Client: Which surface of this Thermus YlxR family protein does my nanobody cover?
The target is MKHVPIRMCVACRRRRPKGELLRILLTADGFQLDPSGKLPGRGAYVCPDSPECWQEKKLRRFAGSRAKALSEALIALLGGMDGQSTHLPAG
The starting nanobody is QVQLQESGGGLVQAGGSLRLSCAASGTISSIYFMGWYRQAPGKQREWVAGIISSGTTAYADFVKGRFTISRDNAKNTVFLQMNSLKPEDTAVYYCNRNSGGRPWGYGPWGKGTQVTVSS

Consultant: Mainly a helical patch formed by the target's P51, W54, I75, A76 and G79, with acidic D49, E52, E72 and D82 around it. All structures and outcomes here are computed predictions rather than measurements. Numbering is sequential along each chain, without an antibody scheme.

Client: In the binder's CDR1, Y32 lies against the target's P51 and E52, and F33 against P51, W54, I75 and G79. Is Y32F+F33D predicted to bind worse than the start?

Consultant: Yes, far worse, with no reliable complex. I suspect F33D, which trades a ring for a charge on a nonpolar patch, though the pair isn't separated.

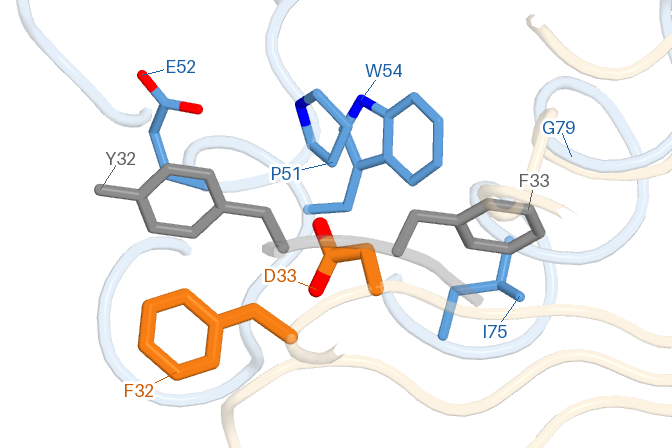
Y32F+F33D near the target's P51, W54 and I75, with old side chains gray, new ones orange and target residues blue. In every panel, a dashed line is a polar contact in that particular model; a bond that most other predictions lack is treated as absent in the text.

Client: The binder's I52 contacts W54, Q55 and I75, and its W104 contacts P48, D49, L78 and M81. Predict how I52G+W104L affects complex formation.

Consultant: It is predicted to be strongly disfavoured, leaving no dependable pose. Both substitutions remove nonpolar bulk, so either could be responsible.

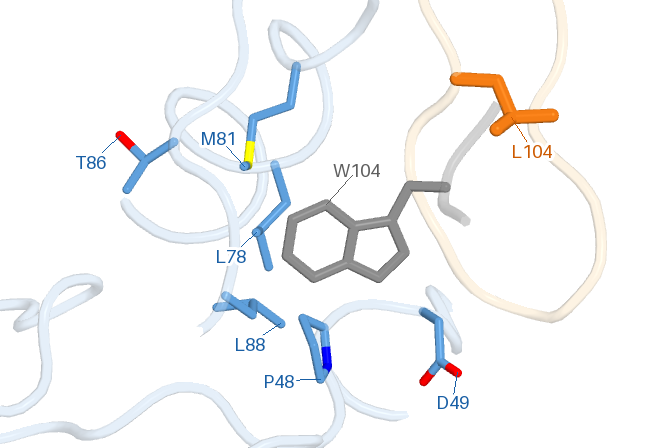
W104L beside the target's P48, D49, L78 and M81.

Client: In CDR2, T56 meets the target's S71, E72 and I75, while G101 in CDR3 grazes D49. How does T56I+G101I alter the interaction?

Consultant: The modelled interaction is greatly diminished and the placement becomes uncertain. Isoleucine may suit the partly polar surroundings of T56 poorly, or restrict the loop at 101.

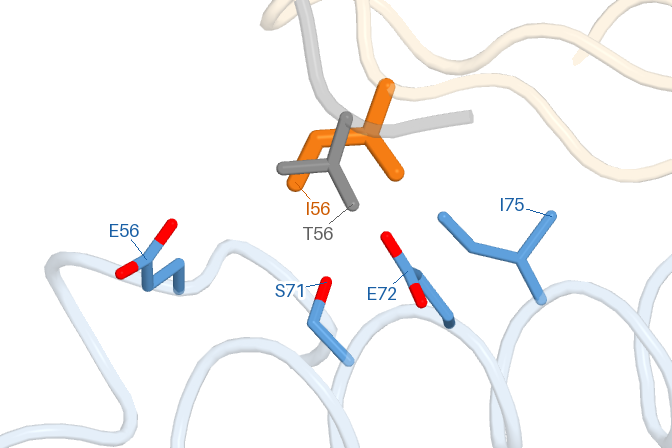
T56I beside the target's S71, E72 and I75.

Client: The binder's A58 rests on E72, I75 and A76. What happens to binding with A58L+W104I?

Consultant: It likely drops sharply, and no credible pose remains. Leucine may be too large so close to the target's helix, although the tryptophan is lost too.

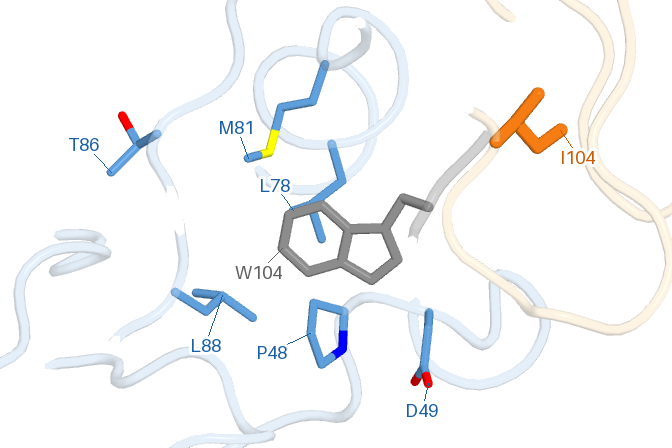
W104I near the target's P48, L78 and M81.

Client: Would I52A+A58L, changing two binder residues that touch I75, disrupt binding?

Consultant: Yes, predicted binding is severely disrupted, with no settled complex. Shrinking one side chain and enlarging the other plausibly spoils the fit around I75.

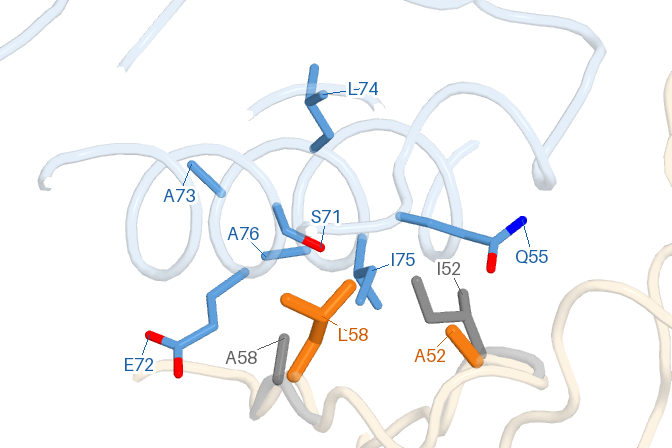
I52A+A58L near the target's Q55, E72, I75 and A76.

Client: The binder's G50 brushes I75, and its G105 brushes D82. Does G50D+G105R compromise recognition?

Consultant: Yes, badly, since the prediction finds no convincing arrangement. Arginine could in principle pair with D82, but aspartate at 50 probably buries a charge beside I75.

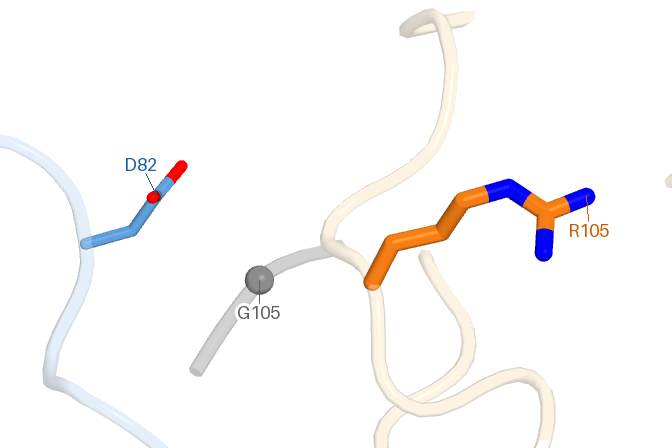
G105R near the target's D82.

Client: The binder's R102 forms salt bridges with E20 and D49, near the like-charged R16. Is T56R+R102Y expected to bind worse than the start?

Consultant: Yes, much worse, without a trustworthy pose. Tyrosine cannot keep those salt bridges, and arginine at 56 may crowd the helix.

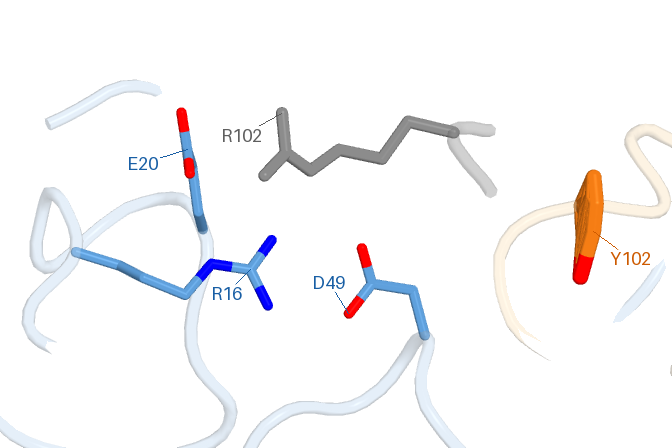
R102Y near the target's R16, E20 and D49.

Client: The binder's G100 lightly touches D49, and A58 sits by E72. What is the forecast for complex formation with A58D+G100K?

Consultant: It is predicted to be heavily disfavoured, with no clear docking. Aspartate may be repelled by E72, outweighing anything lysine offers D49.

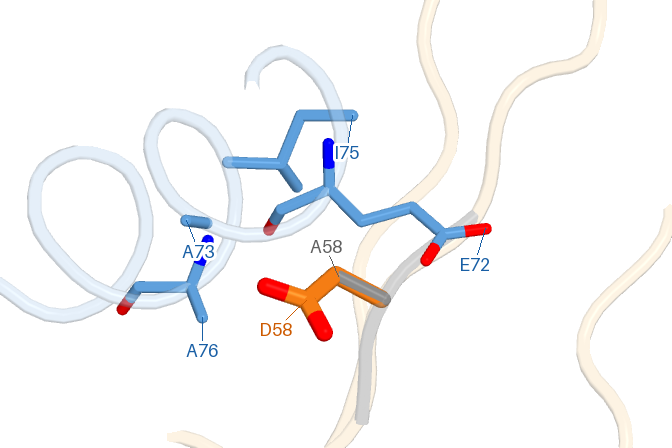
A58D beside the target's E72, I75 and A76.

Client: How does A58E+G100D, at those same positions, alter the interaction?

Consultant: It is greatly diminished in the prediction, and the pose is unresolved. Each new acid would sit near a target acid, making repulsion a reasonable explanation.

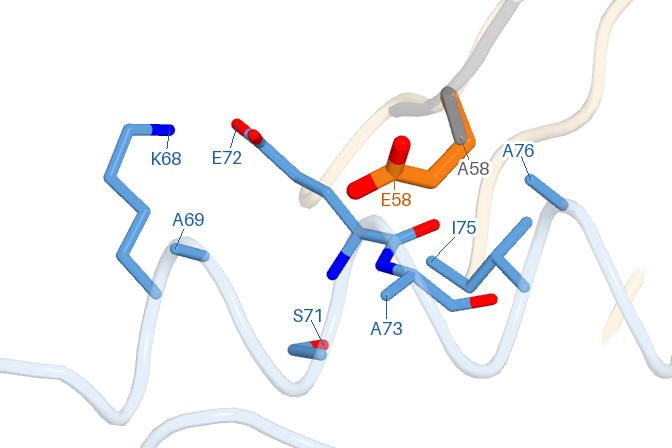
A58E near the target's E72, I75 and A76.

Client: The binder's S53 skims Q55, and T56 lies along the helix carrying I75. What happens to binding with S53Y+T56H?

Consultant: It likely falls steeply, with no reliable placement. CDR2 may lack room for these rings. The start remains the best design so far.

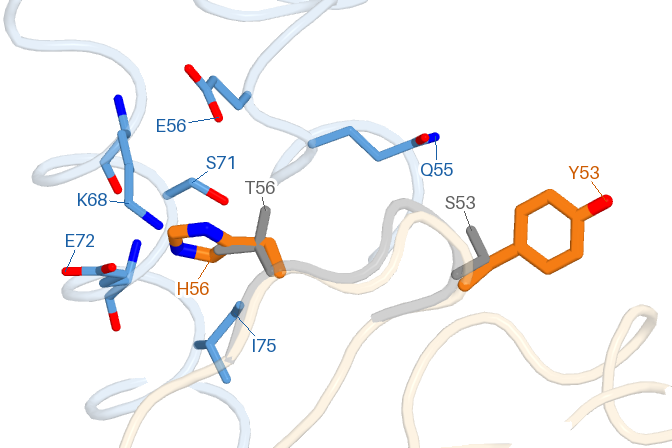
S53Y+T56H near the target's Q55, E72 and I75.

Client: In CDR3, S99 has no steady contact, while Y106 hydrogen-bonds to the backbone of G80 and M81 and leans on D82. Would S99Y+Y106G disrupt binding?

Consultant: No, it enhances predicted binding and becomes the best design so far. The pose shifts: Y99 lies against D49, P51 and W54, while G106 has no stable contact. The binder's G100 gains a backbone hydrogen bond with L78, and R102 is no longer close to R16. The new ring probably extends the nonpolar interface, though removing Y106 may help the loop resettle.

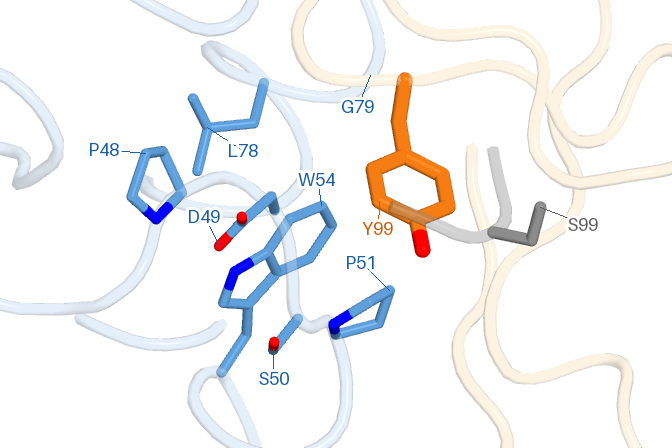
S99Y beside the target's D49, P51 and W54.

Client: On that design, F33 contacts P51, W54 and G79, and T56 contacts E72 and I75. Does F33W+T56I compromise recognition?

Consultant: Yes, predicted recognition suffers severely and no firm pose emerges. Tryptophan may overfill the site, but T56I also appeared in an earlier large loss.

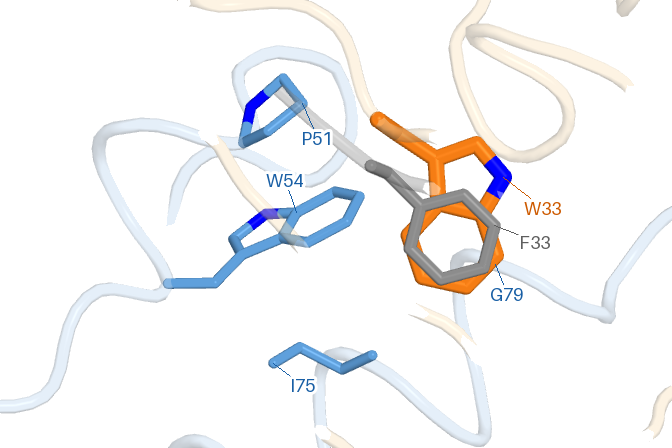
F33W beside the target's P51, W54, I75 and G79.

Client: G101 now makes a backbone hydrogen bond with the target's M81. With F33 still on its patch, is F33Y+G101Y worse than the best design so far?

Consultant: No, it's predicted to bind better, and both substitutions carry forward. Y33 contacts P51 and G79, while Y101 lies against P48 and M81. Keeping a single ring at 33 while covering more nonpolar surface may explain the gain.

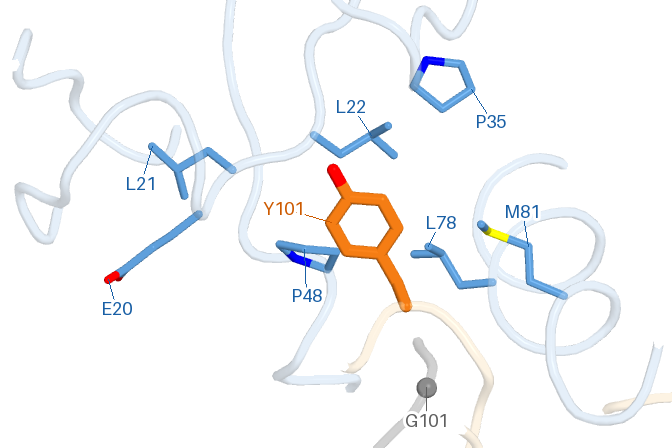
G101Y near the target's P48, L78 and M81.

Client: Neither I31 in CDR1 nor G107 in CDR3 touches the target steadily. Predict the effect of I31K+G107F on complex formation.

Consultant: It is predicted to be favoured, making this the best design so far. K31 reaches E52, a suitable partner for a positive side chain, while F107 makes no steady contact. The binder's Y33 gains I75 and its N98 gains D82, but Y32 loses its hydrogen bond and packing with E52, and T56 loses S71. Neither substitution can be credited alone.

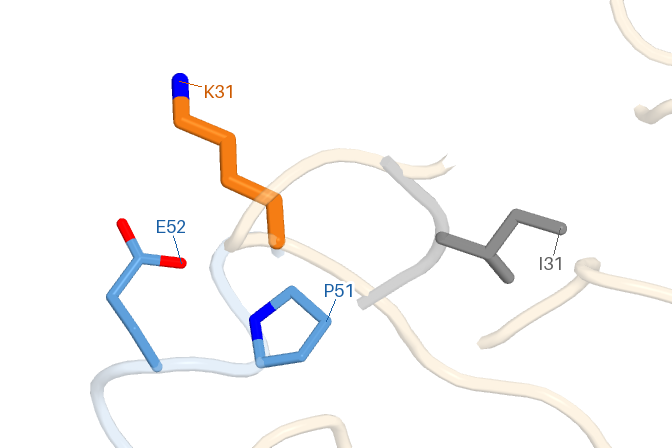
I31K beside the target's P51 and E52.

Client: The binder's S30 has no steady contact, and its P103 just reaches L88. How does S30D+P103N alter the interaction?

Consultant: The predicted interaction is essentially unaltered, so neither is kept. D30 stays clear and N103 touches T86, suggesting both positions are peripheral.

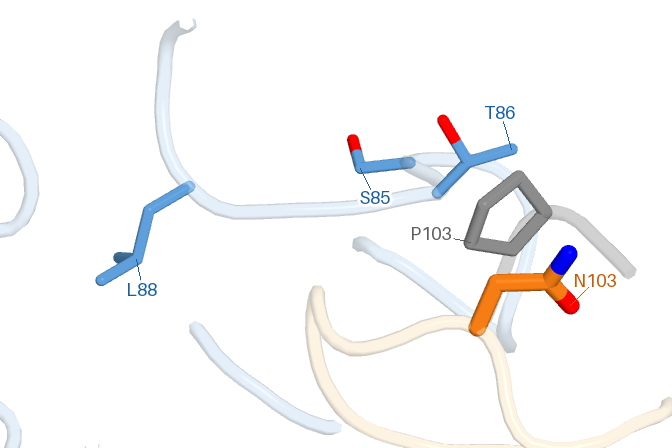
P103N near the target's S85, T86 and L88.

Client: K31 contacts E52, and Y33 covers P51, W54, I75 and G79. What happens to binding with K31L+Y33W?

Consultant: It likely goes far down, without a dependable complex. Both designs with tryptophan at 33 lose heavily, which points to a size limit, although this one also removes the lysine.

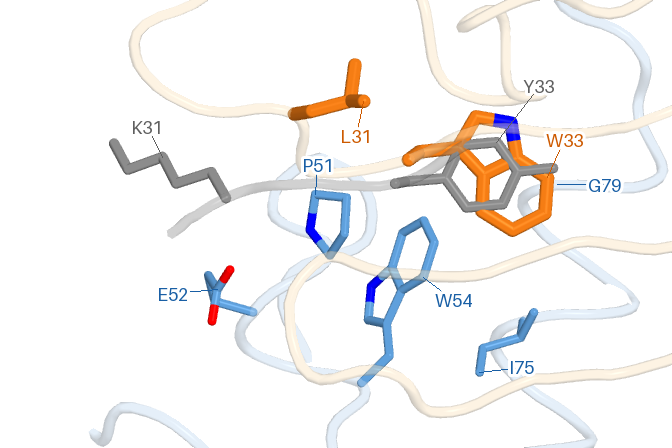
K31L+Y33W near the target's P51, E52, W54 and I75.

Client: Y32 now only grazes P51, and Y101 grazes M81, S85 and L88. Would Y32F+Y101R disrupt binding?

Consultant: No, predicted binding looks undisturbed, and the best design so far stands. F32 still grazes P51, R101 brushes P35 and M81, and the binder's R102 gains a salt bridge with D82. Tolerance of Y32F here strengthens the suspicion against F33D earlier.

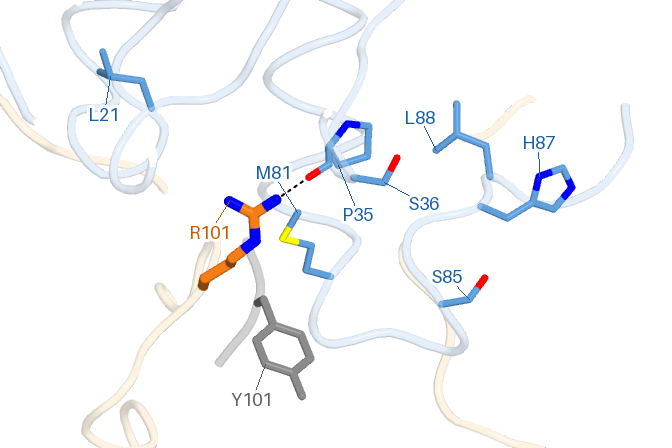
Y101R near the target's P35, M81 and L88.

Client: The binder's N98 rests against D82, and Y101 keeps its light contacts. Does N98G+Y101G compromise recognition?

Consultant: Yes, predicted recognition is weaker. G98 loses contact and G101 only skims D49. The binder's A58 gains A76, but Y37 loses D82, W47 loses I75 and Y99 loses P51. Two extra glycines may loosen CDR3 and unsettle the wider interface.

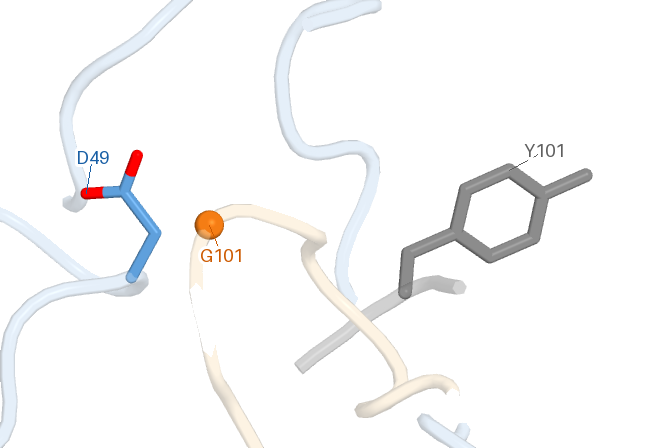
Y101G near the target's D49.

Client: K31 sits against E52, and W104 now rests on L88. Is K31S+W104L worse than the best design so far?

Consultant: No, their predicted binding is comparable, so it isn't adopted. S31 hydrogen-bonds to the backbone of E52, L104 has no steady contact, and the binder's Y101 picks up H87. Neither the charge at 31 nor the tryptophan seems essential in this pose, though W104 may matter more in the starting one.

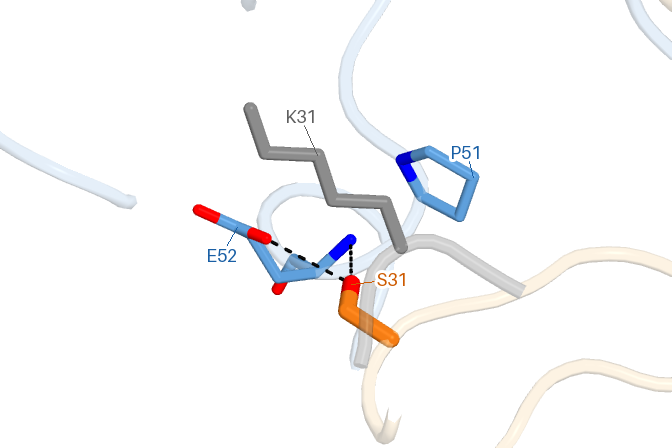
K31S beside the target's P51 and E52.

Client: Which design is best overall?

Consultant: The one carrying I31K+F33Y+S99Y+G101Y+Y106G+G107F, predicted to bind far better than the start, with a confidently modelled interface.
Its sequence is QVQLQESGGGLVQAGGSLRLSCAASGTISSKYYMGWYRQAPGKQREWVAGIISSGTTAYADFVKGRFTISRDNAKNTVFLQMNSLKPEDTAVYYCNRNYGYRPWGGFPWGKGTQVTVSS

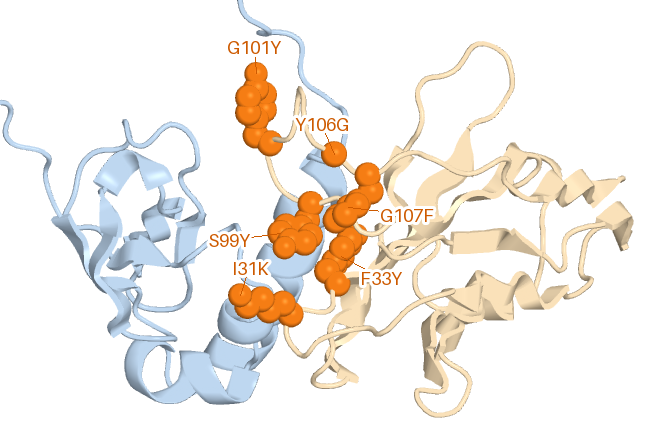
The final complex, with the target pale blue, the binder pale orange and side chains that differ from the start as orange spheres.

Client: What does this target want from a binder?

Consultant: The predictions favor single aromatic rings at binder positions 33 and 99, covering the target's P51 and W54. Around I75, they favor keeping the binder's nonpolar W47 and I52 and compact G50, T56 and A58. Hydrogen bonds to the target's backbone come from Y37 to G79, Y99 to D49 and G100 to L78, while N98 and W109 rest on D82.

The rim appears more forgiving, accepting lysine or serine at 31, tyrosine or arginine at 101, and tryptophan or leucine at 104. The predictions argue against tryptophan at 33, acids at 33, 50 or 58, shrinking I52, enlarging 56 or 58, and glycines at both 98 and 101. Because every substitution comes paired with another, these single-position preferences remain inferences.